# Side-chain recognition between a minibinder and an AbiEii/AbiGii family toxin

The starting design was a 63-residue, three-helix minibinder modelled against a bacterial nucleotidyl transferase of the AbiEii/AbiGii toxin family. All structures and binding outcomes here were predicted computationally, and none was measured in an assay.

Target sequence: MKDFYDLLALSRLFEFDGKLLTQAIRATFERRNTPLPRETPLGLSAAFAEDNEKARQWSAFVGREPLLLRPSNFSAAIIGIAEFVLPPLHACAFDEGFERRWTAGGPWT

Starting design: MTEEERAEEDRRDREDLRAALSPALPPEALDRYDERWEEERRRSGPPPGLASLPRIVYGPDAQ

In the binder's first helix, D10, D13 and D16 formed salt bridges with the target's R31/R32 pair, while L17 and L21 covered a hydrophobic patch of target L10, F14 and F16. The second helix flanked that patch. The third laid L50, L53, I56, V57 and Y58 across a largely nonpolar surface including target F4, L7, I25 and F29.

Each variant was made from, and compared with, the best design so far, called the parent sequence. All substitutions were in the binder.

## 1. E9N and R12K

Binder E9 and R12, in the first helix, both rested against target R31. The predicted effect of replacing them was neutral, and the parent sequence was kept. Asparagine and lysine still touched R31, suggesting that several polar side chains could serve here.

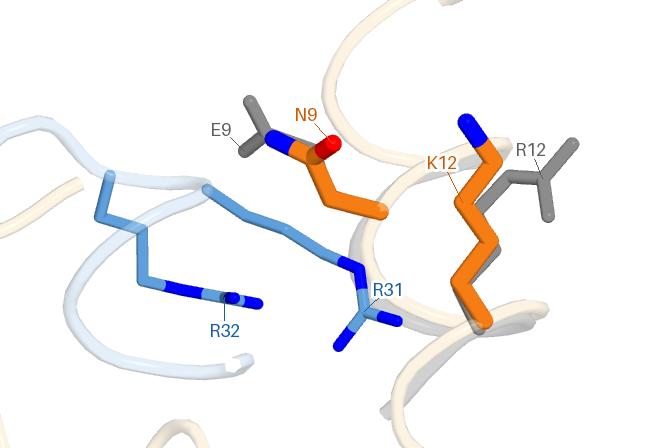
E9N and R12K beside target R31 and R32, with old side chains gray, new ones orange and target residues blue. Here and below, any dashes link polar atoms that lie close in one sampled model; the text counts only contacts that most of the models share.

## 2. D13P and Y58M

Binder D13 paired with target R31 and R32 and hydrogen-bonded to T28. Binder Y58 lay against target F29 and T34 and bonded to the P35 backbone. The variant was inferior by the score and was dropped. It could not be placed reliably, but proline may have disturbed the helix while removing a charge, and methionine lacks tyrosine's hydroxyl.

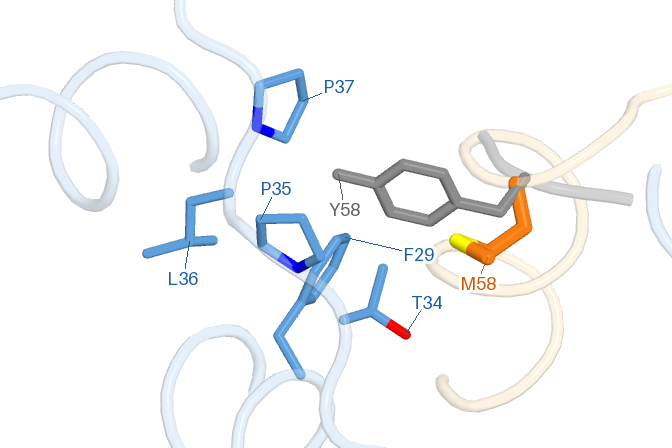
Y58M near target F29, T34 and P35.

## 3. D16L and R36K

Binder D16 touched target A24 and paired with R31, while R36 in the binder's second helix met target L13 and F14. The score barely moved, and the parent sequence stayed. Leucine lay against target A24, A27 and T28, and lysine reached target L68. New nonpolar packing may have offset the lost polar interactions.

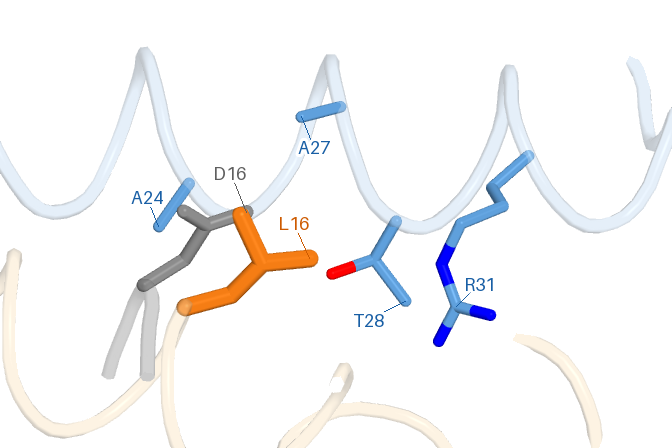
D16L among target A24, A27, T28 and R31.

## 4. E9Q, R12Y and D61E

Binder E9 and R12 contacted target R31, and D61 in the tail touched target F4 and paired with target K54. The predicted effect was negative, so none was kept. With no dependable model of the complex, the cause remained unclear.

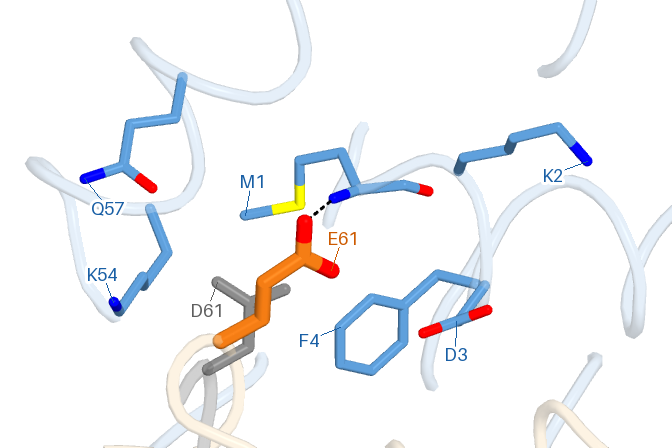
D61E near target F4 and K54.

## 5. R36Y and D61L

Binder R36 bordered target L13 and F14, and binder D61 met target F4 and K54. This variant scored level with the parent sequence and was not adopted. Tyrosine hydrogen-bonded to target D6 and spread across the hydrophobic patch, whereas leucine found no lasting partner. Gains and losses may have cancelled.

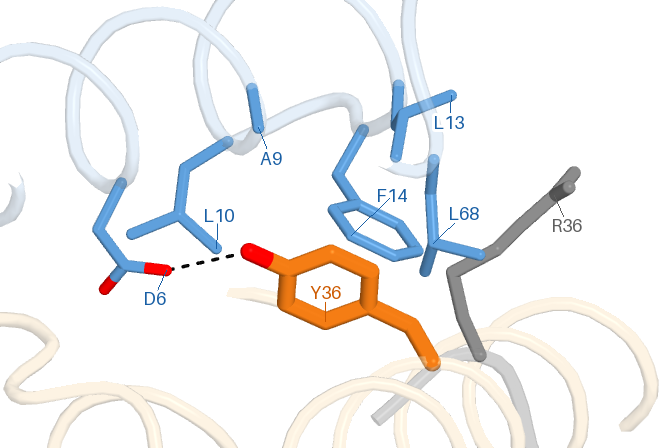
R36Y with target D6, L10, L13, F14 and L68.

## 6. D10K and A20L

Binder D10 formed a salt bridge with target R32. Binder A20 sat against target L20 and L21, its backbone bonded to that of target D17. By the score the variant was inferior, and it was discarded. Its placement was uncertain, though lysine could have been repelled by the arginine, and leucine may have crowded a site suited to alanine.

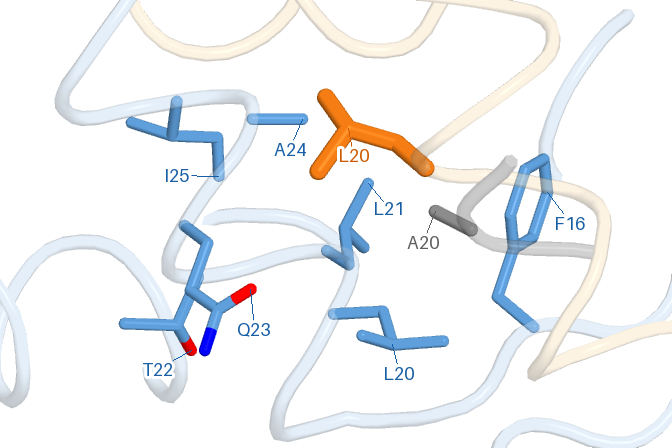
A20L, overlaid on the parent's pose, near target F16, L20, L21 and A24.

## 7. R36I and P48Y

Binder R36 touched target L13 and F14, and binder loop residue P48 touched target D6. The predicted effect was negligible, leaving the parent sequence in place. Isoleucine met target L13 and L68, and the tyrosine residue made a backbone hydrogen bond with target D6. Contacts lost along the first helix perhaps balanced these.

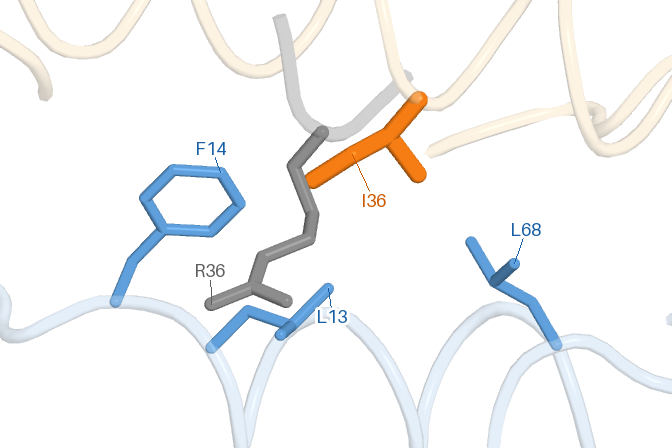
R36I beside target L13, F14 and L68.

## 8. D13Y and Q63Y

Binder D13 engaged target T28, R31 and R32, while the terminal Q63 only grazed target L42. The pair had a negative predicted effect and was rejected. No reliable binding arrangement emerged. As in variant 2, losing the carboxylate between two arginines was a plausible cause, though neither variant isolated it.

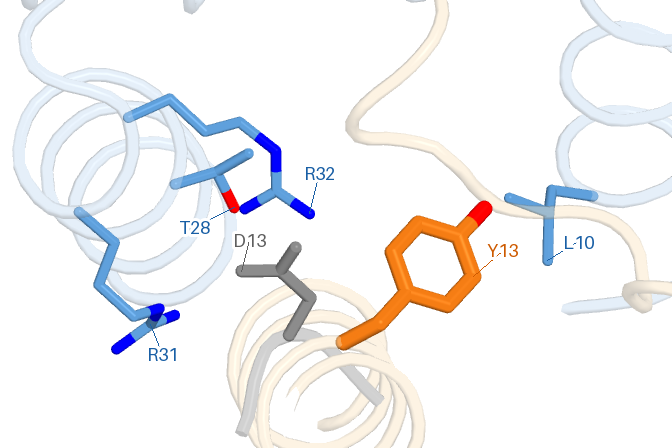
D13Y, overlaid on the parent's pose, near target T28, R31 and R32.

## 9. A24L and P54H

Binder A24, ending the first helix, had no consistent target contact, and P54 in the third helix rested on target T28, F29 and R32. The variant was superior by the score and became the parent sequence. Histidine stayed against target F29 and R32 and added a hydrogen bond to T34, while leucine just reached target R101. The new bond or the removal of a helical proline may have helped, but neither substitution was tested alone.

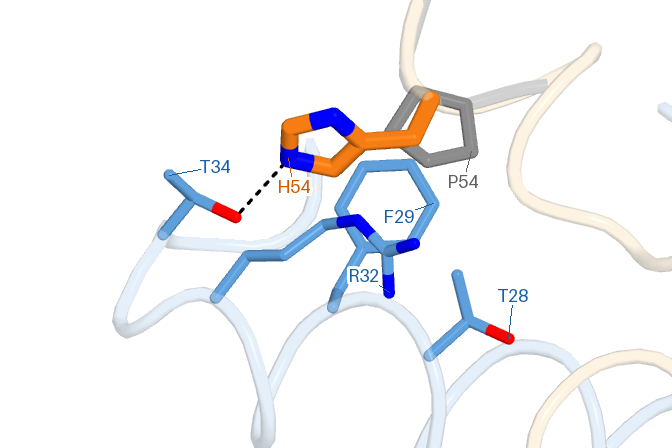
P54H with target T28, F29, R32 and T34.

## 10. R12K and L21M

Binder R12 leaned on target R31, and binder L21 on target F14 and F16. The result was equivalent by the score, so the parent sequence stood. Both new residues kept the same partners, consistent with conserved charge at one site and hydrophobicity at the other.

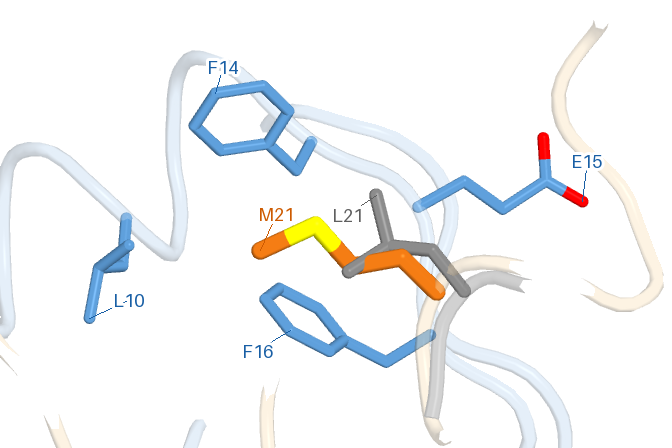
L21M near target L10, F14 and F16.

## 11. L21M and P48I

Binder L21 contacted target F14 and F16, and binder P48 now lay against target D6 and L10. The predicted effect was positive, and both substitutions were carried forward. Each retained its partners, while binder P46 gained a backbone hydrogen bond with target K2 and binder L25 reached target F14. Since L21M had appeared in a neutral variant, a loop adjustment around isoleucine was a plausible but unproven explanation.

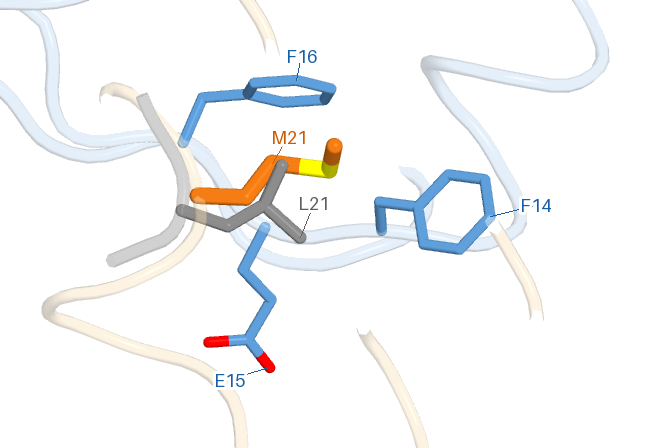
L21M beside target F14, E15 and F16.

## 12. Y33F, P46L and Q63N

Binder Y33, in the second helix, covered target L10 and F14. Binder P46 touched and hydrogen-bonded with target K2, and Q63 in the tail brushed target L42. This variant was far superior by the score and became the parent sequence. The new residues kept the same partners, so the contacts did not explain so large a gain. Shedding a hydroxyl beside a nonpolar patch, or freeing the loop of a proline, might have contributed.

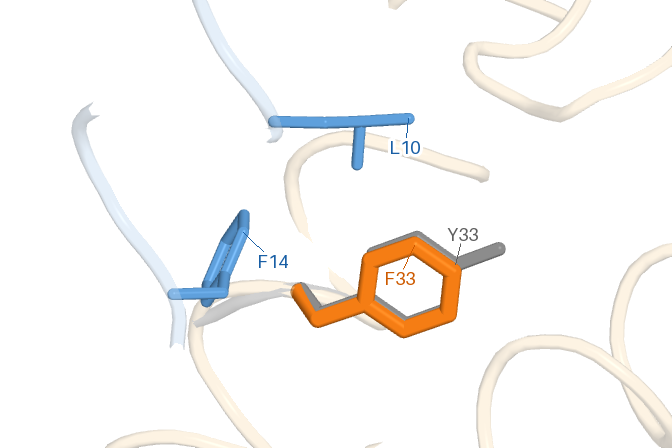
Y33F against target L10 and F14.

## 13. E9F and L24D

By now binder E9 touched target R31 and formed a salt bridge with R32, and binder L24 had settled against target E15, F16, D17 and R101. Replacing them had a negative predicted effect, and the parent sequence was retained. Phenylalanine touched target R31 and R32 without pairing charges, and aspartate made no stable contact. Either loss could have accounted for the decline.

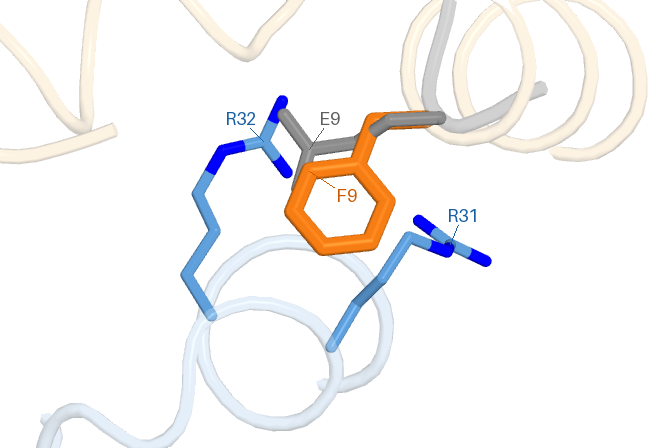
E9F beside target R31 and R32.

## 14. D16R and I56Y

Binder D16 met target A24 and R31, and binder I56 nestled against target D3, F4 and G43. The variant proved far inferior by the score and was set aside. Its position on the target was unresolved. Arginine would have faced a like charge at target R31, and tyrosine may have been too bulky for the isoleucine site.

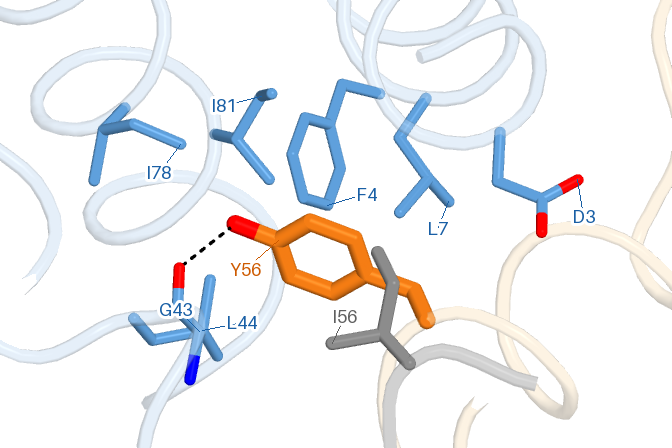
I56Y among target D3, F4, L7, G43 and L44.

## 15. D16N and A51M

Binder D16 paired with target R31, while A51 in the third helix lightly touched target T28 and R32. The predicted effect was strongly negative, and neither substitution was kept. No trustworthy complex was obtained. Because variant 3 had tolerated leucine at position 16, the lost salt bridge seemed an incomplete explanation, and crowding by methionine may have mattered.

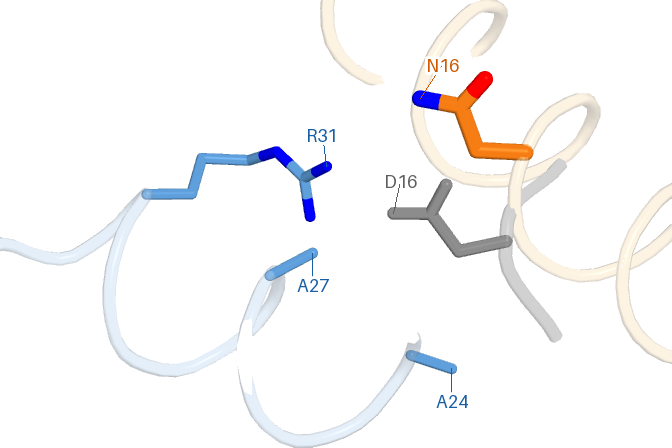
D16N, overlaid on the parent's pose, near target A24, A27 and R31.

## 16. L50N and L53E

Binder L50 lay against target L21, A24, I25 and T28, and binder L53 against target L7, I25, F29 and V85. By the score this variant was greatly inferior, and it was rejected. Asparagine held no regular contact, and glutamate retained only target I25. This hydrophobic surface probably offered polar groups little in return for the water they would shed.

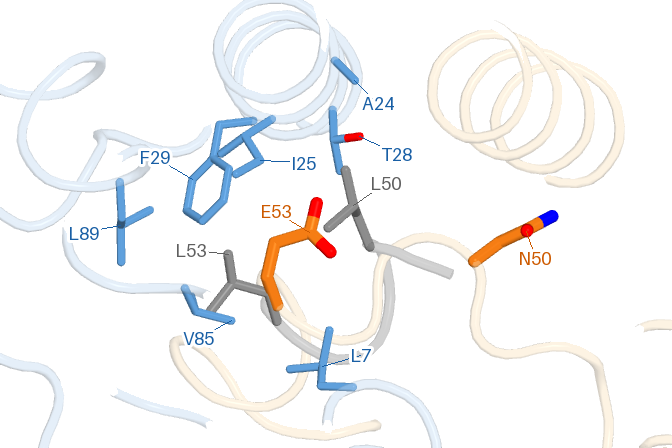
L50N and L53E near target L7, I25, F29 and V85.

## What the predictions favored

The best design was variant 12, far superior to the start by the score, with a confidently predicted interface. It carried L21M, A24L, Y33F, P46L, P48I, P54H and Q63N.

Final design: MTEEERAEEDRRDREDLRAAMSPLLPPEALDRFDERWEEERRRSGLPIGLASLHRIVYGPDAN

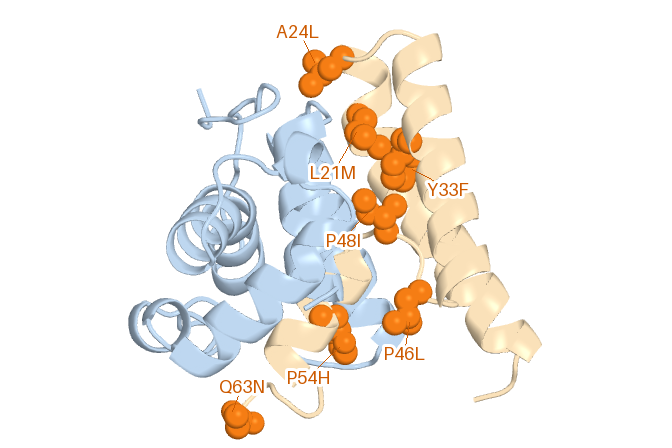
The final complex, with the target pale blue, the binder pale orange and side chains differing from the start as orange spheres.

The predictions favored nonpolar coverage of two target surfaces. Binder L50, L53, I56 and V57 supplied aliphatic side chains around target F4, L7, I25 and F29, while binder L17, M21, L24, F33 and I48 covered the patch at target L10, F14 and F16. Polar interactions bordered these surfaces: acidic binder residues 9, 13 and 16 faced target R31 and R32, binder H54 and Y58 hydrogen-bonded to target T34 and the P35 backbone, and binder S52 and R55 engaged target D3. Binder position 36 accepted varied chemistry.

Because substitutions came in groups, the features to avoid were inferred. The predictions disfavored variants that put polar residues at binder positions 24, 50 and 53, removed the acid at 13, placed positive charge at 10 or 16, or added bulk at 20, 51 or 56.